Our target is a portion of human nucleolar MIF4G domain-containing protein 1 (NOM1). The site is a mostly helical surface where hydrophobic side chains lie among charged ones, and the binder is an antibody Fv.

Target sequence: KKHVKGLLNRLSEPNMASISGQLEELYMAHSRKDMNDTLTSALMGACVTASAMPSRLMMEHVLLVSILHHTVGIEVGAHFLEAVVRKFDAIYKYGSEGKECDNLFTVIAHLYNFHVVQSLLIFDILKKLIGTFTEKDIELILLMLKNVGFSLRKDDALSLKELITEAQTKASGAGSEFQDQTRIRFMLETMLALKNND

Starting antibody: VH: QVQLVQSGAEVKKPGSSVKVSCKASGYTFDSYAMHWVRQAPGQGLEWIGRIIPIFDTANYNQKFKGRATITADKSTSTAYMELSSLRSEDTAVYYCARDRLYSGSYFDYWGQGTLVTVSS VL: QIQLTQSPSSLSASVGDRVTITCSASSSVHYMYWYQQKPGKAPKAWIYYASSLESGVPSRFSGSGSGTDYTLTISSLQPEDFATYYCQQYHRYPYTFGGGTKVEIK

Folding the sequences together gives this model.
């Protein structure tokens, strides 16, 4: 566990191949379960904090997961994704101070961009946020679209169109609950720009 | 050990409904998507839909529009698939199958199947 | 929806033969998955990510392809390979399977 934390602390794009290679060697020397538990625990500790994490550093950590997922085995990504989704669900339901939710959302976005998860999960999350439609939900929708919007359009334009329709319907019915309609309008404009490939 | 144990075979009349259960054990149930797939006698496989229990969201093949309902009970680790307005062409073996990555990497564990026969 | 056309629908071959099964998608998909199903049994995961063998799958099996055209190959057919093989896509709703290829041993 200390060795895995040490490798993660040194991780960067120039040394990605060296770090991933050392982790692959550890996977060969230890049980897959012990390595998956250790790696997932260390990555969660590094990426899911109350403070904002530098965008590039988080991306590099998630890229490492994607590399190992494809070189060591599918269970690497699956184990990490299970932890991420369970943590997101807990934080979203019960709240947290700081940036934990935003950081988890960004991790999920990078997992999608690096082909560990597919668009279905992203659409399910977005549909849930549209269904509850709070000010926090709108900001999380915007965060996700900022990170993956064009990729979603490319992968499944039909599901994106359906999502936009749901958002428009919800926005038209929710006007009296918000003191500032600017963020709702911006969300709808962002969605329409994605639909129109702008 | 991961196990998916389905309810027993059923014989139904046209126009009725059937509800098939799939009890999961050996893993954290709500952390994995559960899919339903059917196979008519001598035929191929057809995806019905799936549920992601942690989000309590289900999605369906449009072919089953308005007839299929997929639910999950997290407290009993059991998924259900209900098909209404049954027709003779709904005669098939119905399988539940676990999806490791939520986004459909592949179905790594399958239930034993439940034969549903629809005849007058 | 994305249609998957498998070819052939059935084949009969001798032990030791090289067997190739094709799966053609109506539009481009990211990856293809393959299942083996024996009579009276549920399907088994066989090949994932187009070319990666599931644990326990003999090395005589291989998968290849990208975009719309994918293959499953058995380099030297064995008696235990008698089964029906299905391809599957997870690219778009609804998820779909090929019609299957039944492999029979002469």
């Amino acid at each position: 566990k200390k060795h895995v934390k040490g490798l993660l602390n040194r991780l960067s794009e120039p040394n990605m191949a060296s770090i991933s290679g050392q982790l692959e060697e550890l996977y060969m020397a230890h049980s897959r379960k012990d390595m998956n538990d250790t790696l997932t625990s260390a990555l969660m500790g590094a990426c899911v904090t109350a403070s904002a994490m530098p965008s590039r550093l988080m991306m590099e950590h998630v890229l490492l997961v994607s590399i190992l997922h494809h070189t060591v085995g599918i269970e690497v990504g699956a184990h990490f994704l299970e932890a991420v989704v369970r943590k997101f669900d807990a934080i979203y339901k019960y709240g947290s101070e700081g940036k934990e939710c935003d950081n988890l959302f960004t991790v999920i976005a990078h997992l999608y961009n690096f082909h560990v998860v597919q668009s279905l999960l992203i659409f399910d999350i977005l549909k849930k946020l549209i269904g509850t439609f709070t000010e926090k939900d709108i900001e999380l929708i915007l965060l996700m679209l900022k990170n993956v919007g064009f990729s979603l359009r490319k992968d499944d334009a039909l599901s994106l169109k359906e999502l936009i329709t749901e958002a428009q319907t919800k926005a038209s019915g929710a006007g009296s609950e918000f003191q500032d309609q600017t963020r709702i309008r911006f969300m709808l404009e962002t969605m329409l720009a994605l639909k129109n490939n702008d | 050990q991961v196990q998916l144990v389905q309810s027993g075979a059923e014989v139904k009349k046209p126009g009725s409904s059937v509800k098939v259960s799939c009890k999961a054990s050996g893993y954290t149930f709500d952390s994995y998507a559960m899919h339903w797939v059917r196979q008519a006698p001598g035929q191929g496989l057809e995806w019905i839909g799936r549920i992601i229990p942690i989000f309590d969201t289900a999605n369906y093949n449009q072919k089953f529009k308005g007839r299929a309902t997929i639910t999950a009970d997290k407290s009993t680790s059991t998924a259900y698939m209900e098909l209404s307005s049954l027709r003779s062409e709904d005669t098939a073996v119905y399988y539940c199958a676990r999806d490791r990555l939520y986004s459909g990497s592949y179905f790594d564990y399958w239930g034993q199947g439940t034969l549903v026969t629809v005849s007058s | 929806q994305i249609q998957l056309t498998q070819s052939p629908s059935s084949l009969s071959a001798s032990v030791g033969d090289r067997v190739t099964i094709t799966c053609s998608a109506s539009s481009s998909v990211h990856y293809m998955y393959w299942y083996q199903q024996k009579p009276g049994k549920a399907p088994k995961a066989w090949i994932y990510y187009a070319s990666s063998l599931e644990s326990g799958v003999p090395s005589r099996f291989s998968g290849s392809g990208s975009g719309t055209d994918y293959t499953l190959t058995i380099s030297s057919l064995q008696p235990e390979d008698f089964a029906t093989y299905y391809c599957q896509q997870y690219h778009r709703y609804p998820y779909t399977f090929g019609g299957g290829t039944k492999v029979e041993i002469k």

Every structure and binding outcome here is computed, and none has been measured. Numbering runs sequentially along each chain, with no antibody scheme; residues marked VH or VL are the antibody's, and the rest are NOM1's. At the outset, VH Phe55 and VH Tyr102 rest against Val85 and Leu121, while salt bridges join VH Asp30 to Arg86, VH Arg50 to Asp124 and VH Arg100 to Glu75.

Is VH G104H with VL Y95L expected to enhance or reduce affinity? It is expected to enhance it slightly. In CDR-H3, histidine reaches His115 and hydrogen-bonds to its backbone, where glycine only grazed Gln118. In CDR-L3, leucine gives up tyrosine's contact with Leu120. The gain may outweigh that loss, though the two substitutions cannot be judged separately. Both are kept.

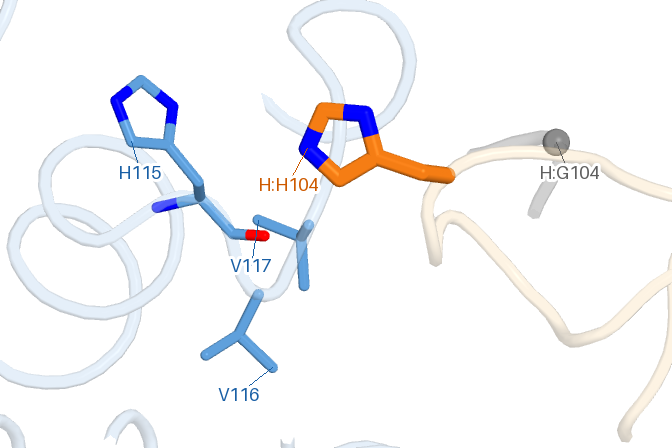
VH G104H near NOM1 His115, Val116 and Val117, with the old side chain gray, the new one orange and target residues blue. Throughout, dashed lines are the polar contacts of just the one model drawn; the discussion ignores those that don't recur across predictions.

How does VH Y102R with VL Y31K look for binding? Unremarkable, with predicted binding about unchanged. The CDR-H3 arginine trades tyrosine's contact with Leu121 for salt bridges to Glu75 and Glu82, while the CDR-L1 lysine finds no steady partner. Charged groups must shed water to pair up, which may cancel the benefit. Neither is kept.

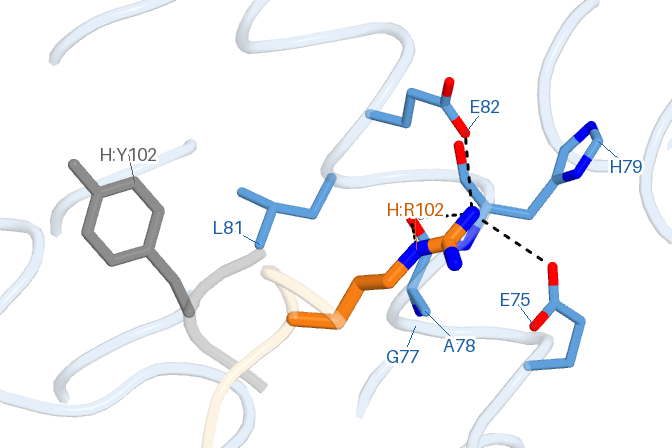
VH Y102R among NOM1 Glu75, Ala78, Leu81 and Glu82.

What happens to binding with VH H104G and VL H91S? It likely goes up. Restoring glycine removes the bond to His115, and the CDR-L3 serine only brushes Ser119 and Leu120, where histidine leaned on Asp155. VH Ser103 now meets Val117, so smaller side chains may let the loops settle, but the contacts offer little explanation. This becomes the best design so far.

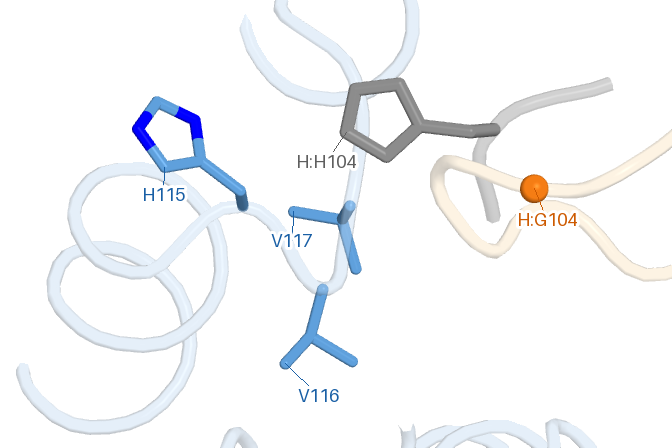
VH H104G beside NOM1 His115, Val116 and Val117.

Should we expect VH D30E with VL S91H to enhance affinity or reduce it? The prediction is a reduction. The longer glutamate in CDR-H1 forms a salt bridge with Arg86, which aspartate hardly reaches in the best design so far. The histidine skims Gln118, and VH Ser103 loses Val117. An added salt bridge evidently guarantees nothing, and the mutant is dropped.

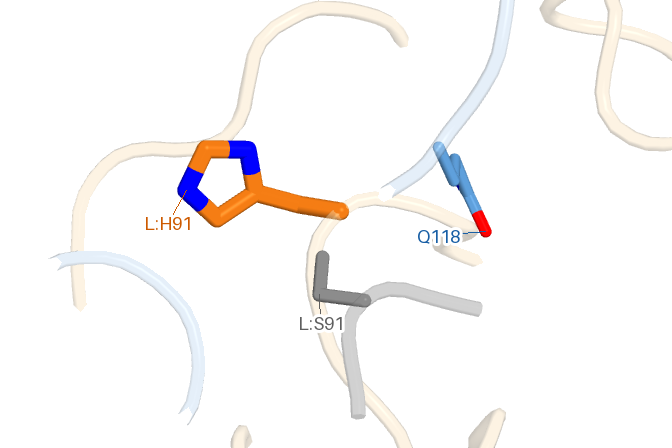
VL S91H next to NOM1 Gln118.

How do VH S103H and VL Y93V look? Neutral, with computed binding much the same. The CDR-H3 histidine extends to Leu81 and Leu121, beyond serine's reach. The CDR-L3 valine keeps Leu120 but lacks the hydroxyl for tyrosine's hydrogen bond to Asp124. Gain and loss may balance, and neither substitution stays.

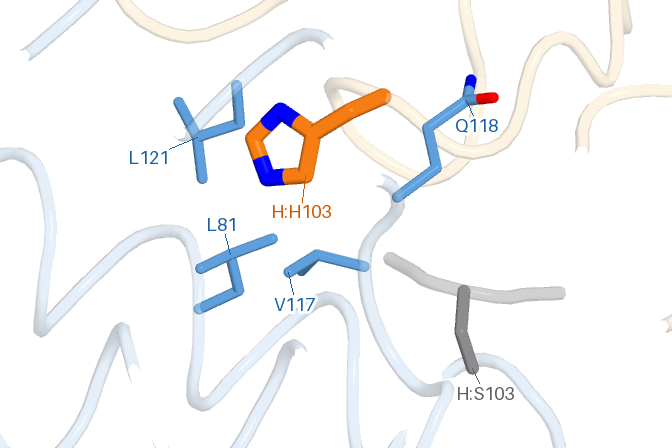
VH S103H with NOM1 Leu81, Val117, Gln118 and Leu121.

What happens in the mutant carrying VH L101I and VL S91H? Predicted binding goes up. Isoleucine, branched close to the CDR-H3 backbone, gives up leucine's contact with Leu81, and both new side chains touch NOM1 only lightly. The benefit may be indirect, since VH Ser31 and VH Tyr102 now engage Glu82 and VL Tyr33 bonds to Gln118. Both are kept, although this same histidine has also appeared in a losing pair.

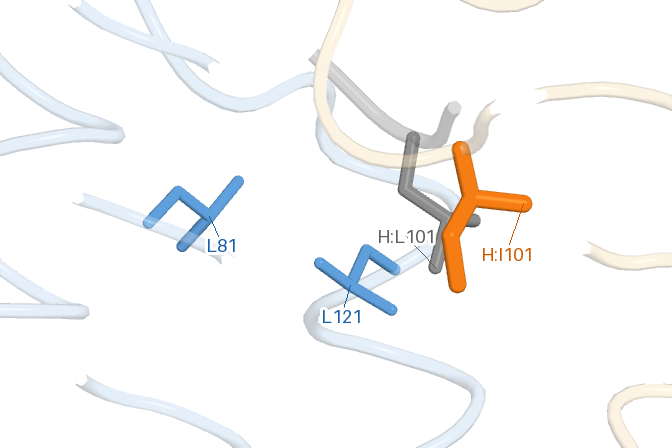
VH L101I near NOM1 Leu81 and Leu121.

Is VH A33T with VH I101L expected to strengthen or weaken binding? It is expected to weaken it. The CDR-H1 threonine, like alanine, makes no lasting contact. Leucine gains His69, Ile74 and Ala78, but VH Phe55 loses Leu121 and VH Asn59 loses its bond to Asp124. Perhaps the bulkier threonine disturbs neighboring loops. The pair is set aside.

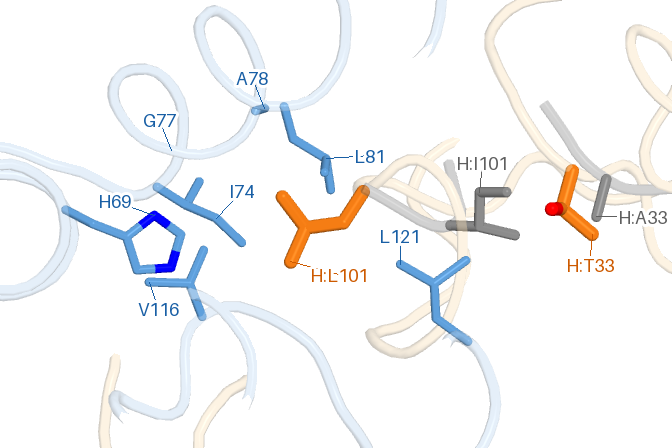
VH I101L and VH A33T, with NOM1 residues including His69, Ile74, Ala78 and Leu121.

How does VH I101L look alongside VH S105P? Promising: modelled binding improves. Contacts at both positions hardly change, remaining faint with Leu121 and Gln118 respectively, while VH Phe55 gains a backbone hydrogen bond with Lys128. Proline restricts backbone motion and may steady CDR-H3, though its effect is not isolated. Both substitutions carry forward.

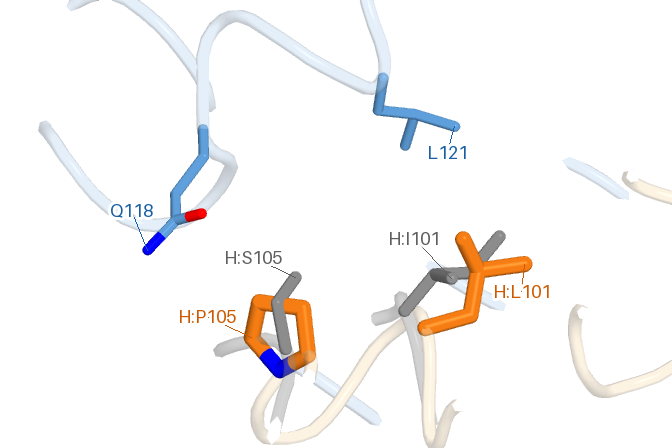
VH S105P and VH I101L beside NOM1 Gln118 and Leu121.

What happens to binding with VH T57V and VH P105S? It likely stays put. In CDR-H2, valine replaces threonine's hydroxyl with a methyl and touches Asp124 as well as Lys127. Serine, like proline, just grazes Gln118. Better packing might be offset by a looser loop, and the best design so far stands.

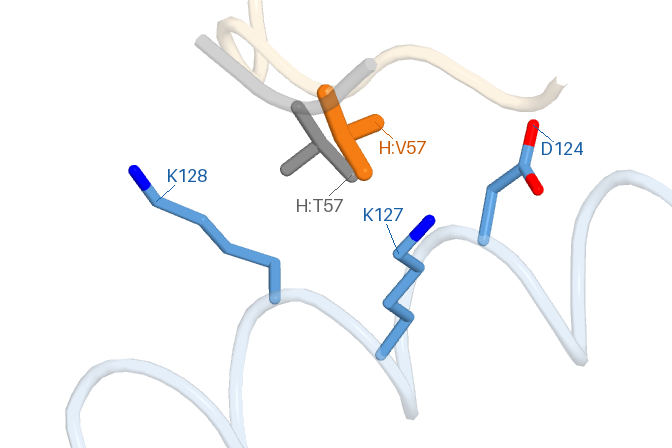
VH T57V against NOM1 Asp124, Lys127 and Lys128.

Is VH T57V with VL H30N expected to raise or lower affinity? It is expected to raise it. Valine lies against Asp124, Lys127 and Lys128, plausibly using the lysines' hydrocarbon stems as a nonpolar surface. In CDR-L1, neither histidine nor asparagine holds a steady contact. The difference from the previous mutant could reflect the retained proline, the asparagine or both. The pair is adopted.

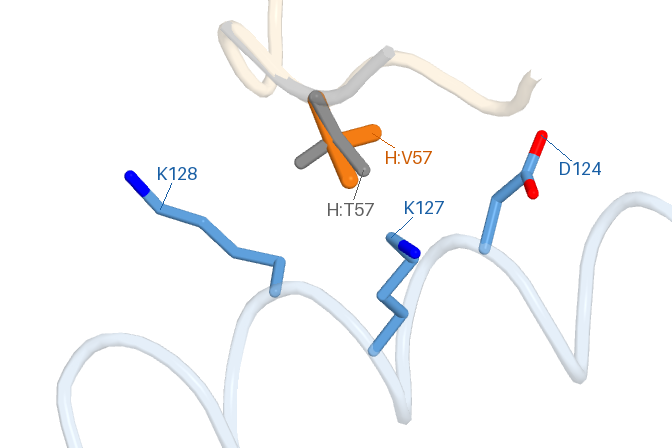
VH T57V with NOM1 Asp124, Lys127 and Lys128 around it.

How does VH D30Y with VL L95M look for binding? Much as before, by prediction. Tyrosine turns the salt bridge with Arg86 into a hydrogen bond, and methionine reaches Leu120 no better than leucine. CDR-H2 gains bonds to Lys127 but loses one to Lys128, apparently an even exchange. Neither is retained.

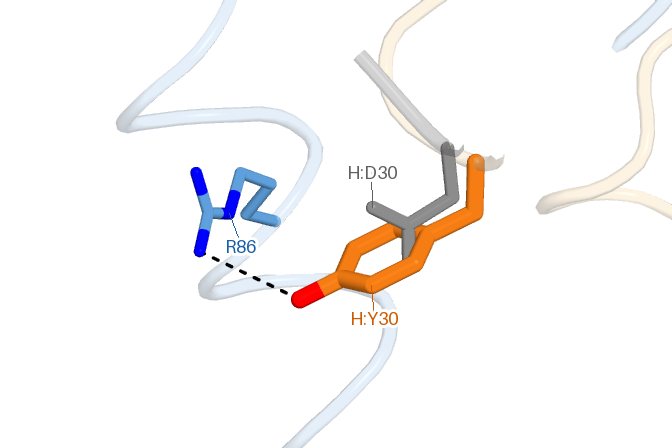
VH D30Y beside NOM1 Arg86.

What becomes of binding with VH P105S and VL Y49A? It likely holds level. Serine loses proline's contact with Gln118, and trimming the CDR-L2 tyrosine to alanine releases Ile74. These contacts may be dispensable, or new ones from VH Thr28 to Arg86 and VH Tyr32 to Glu82 may compensate. The mutant is not kept.

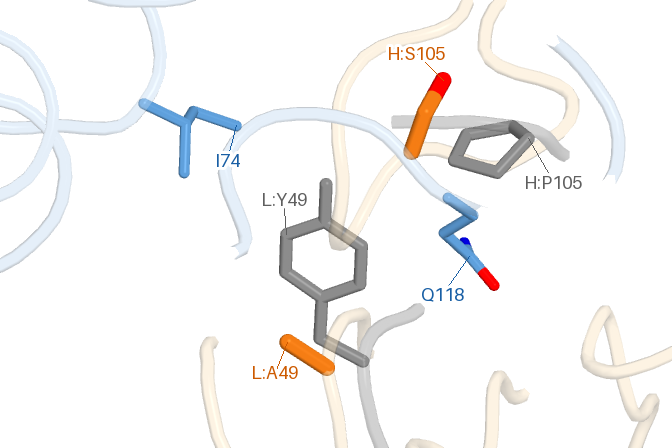
VL Y49A and VH P105S near NOM1 Ile74 and Gln118.

Are VH V57I, VH P105S and VL Y49A together expected to enhance or reduce affinity? They are expected to reduce it. Only isoleucine separates this mutant from the previous one, which points to its extra carbon. It keeps Asp124 and Lys128 but loses Lys127, and VH Ile52 comes off Asp124, suggesting a space too snug for it. All three are discarded.

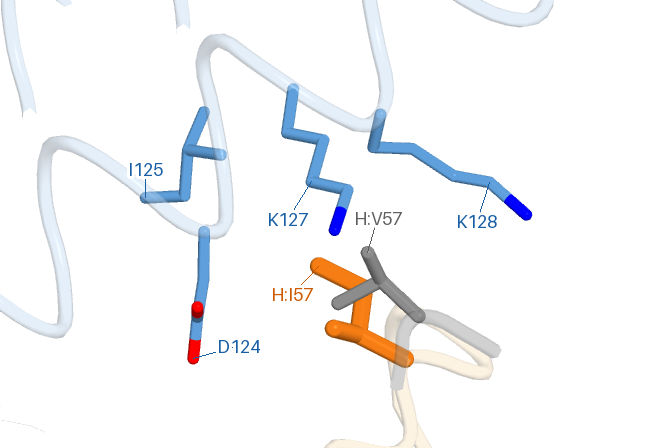
VH V57I among NOM1 Asp124, Ile125, Lys127 and Lys128.

How do VH R50F, VH Y102I and VL Y93K look? Very poor; predicted binding deteriorates sharply. They remove the CDR-H2 salt bridge to Asp124, the ring spanning Ala78, Leu81, Glu82 and Val85, and the tyrosine holding Leu120 and Asp124. The antibody can no longer be placed reliably, so its new contacts are unknown and no single substitution takes the blame. None is kept.

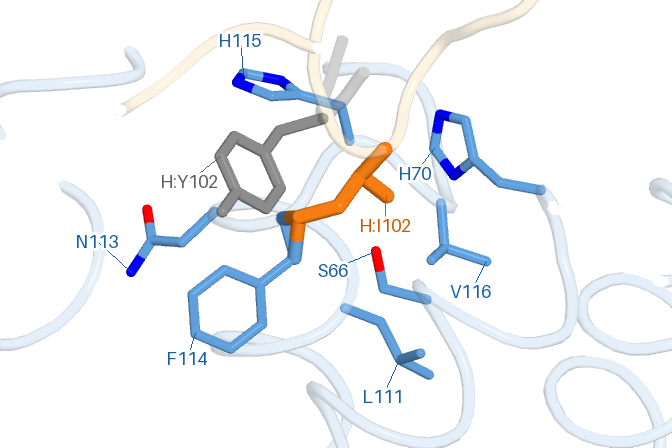
VH Y102I, with the old antibody overlaid on the new pose near NOM1 residues including His70, Phe114 and His115.

What happens to binding with VH V57I, VH P105S and VL Y49D? It likely goes down. Aspartate fails to replace tyrosine's contact with Ile74, and serine scarcely meets Gln118. Isoleucine again loses Lys127 while VH Ile52 leaves Asp124, supporting the idea of crowding in CDR-H2. This mutant is dropped too.

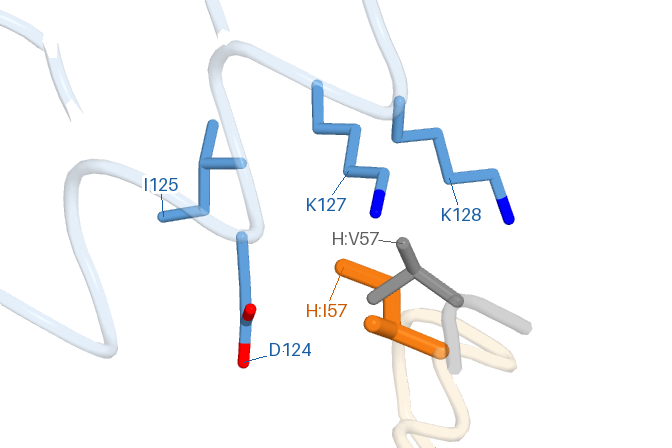
VH V57I facing NOM1 Asp124, Ile125, Lys127 and Lys128.

The best design overall carries VH T57V, VH S105P, VL H30N and VL Y95L. It is predicted to bind far better than the starting antibody, with a confidently modelled interface.

Final sequence: VH: QVQLVQSGAEVKKPGSSVKVSCKASGYTFDSYAMHWVRQAPGQGLEWIGRIIPIFDVANYNQKFKGRATITADKSTSTAYMELSSLRSEDTAVYYCARDRLYSGPYFDYWGQGTLVTVSS VL: QIQLTQSPSSLSASVGDRVTITCSASSSVNYMYWYQQKPGKAPKAWIYYASSLESGVPSRFSGSGSGTDYTLTISSLQPEDFATYYCQQYHRYPLTFGGGTKVEIK

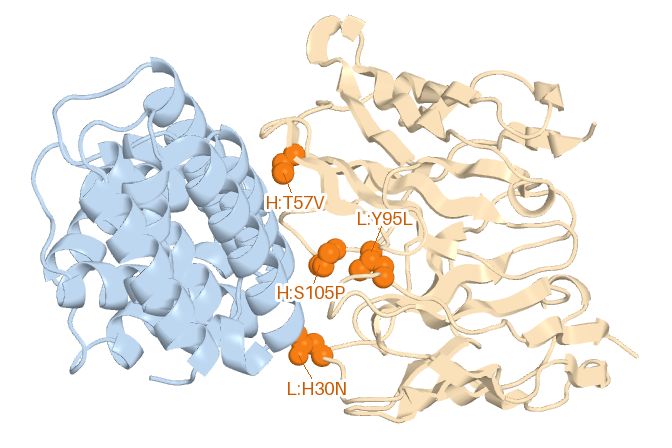
The whole final complex, with NOM1 pale blue, the antibody pale orange and side chains that differ from the start as orange spheres.

So what does NOM1 want from a binder? The predictions favor aromatic rings on its hydrophobic patches: VH Tyr102 over Ala78, Leu81 and Val85, VH Phe55 on Val85 and Ile125, and VL Tyr90 and VL Tyr93 on Leu120. Polar partners surround them, with VH Arg50, VH Asn59 and VL Tyr93 holding Asp124, VH Asp30 and VH Ser31 meeting Arg86, and VH Arg100 pairing with Glu75.

In the combinations tried, the predictions also favor compact valine at VH position 57, glycine at VH 104 and proline at VH 105, while VL 49 appears to tolerate losing its ring. They argue against the larger isoleucine at VH 57, against replacing VH Arg50, VH Tyr102 and VL Tyr93 together, and against assuming that another salt bridge will tighten binding.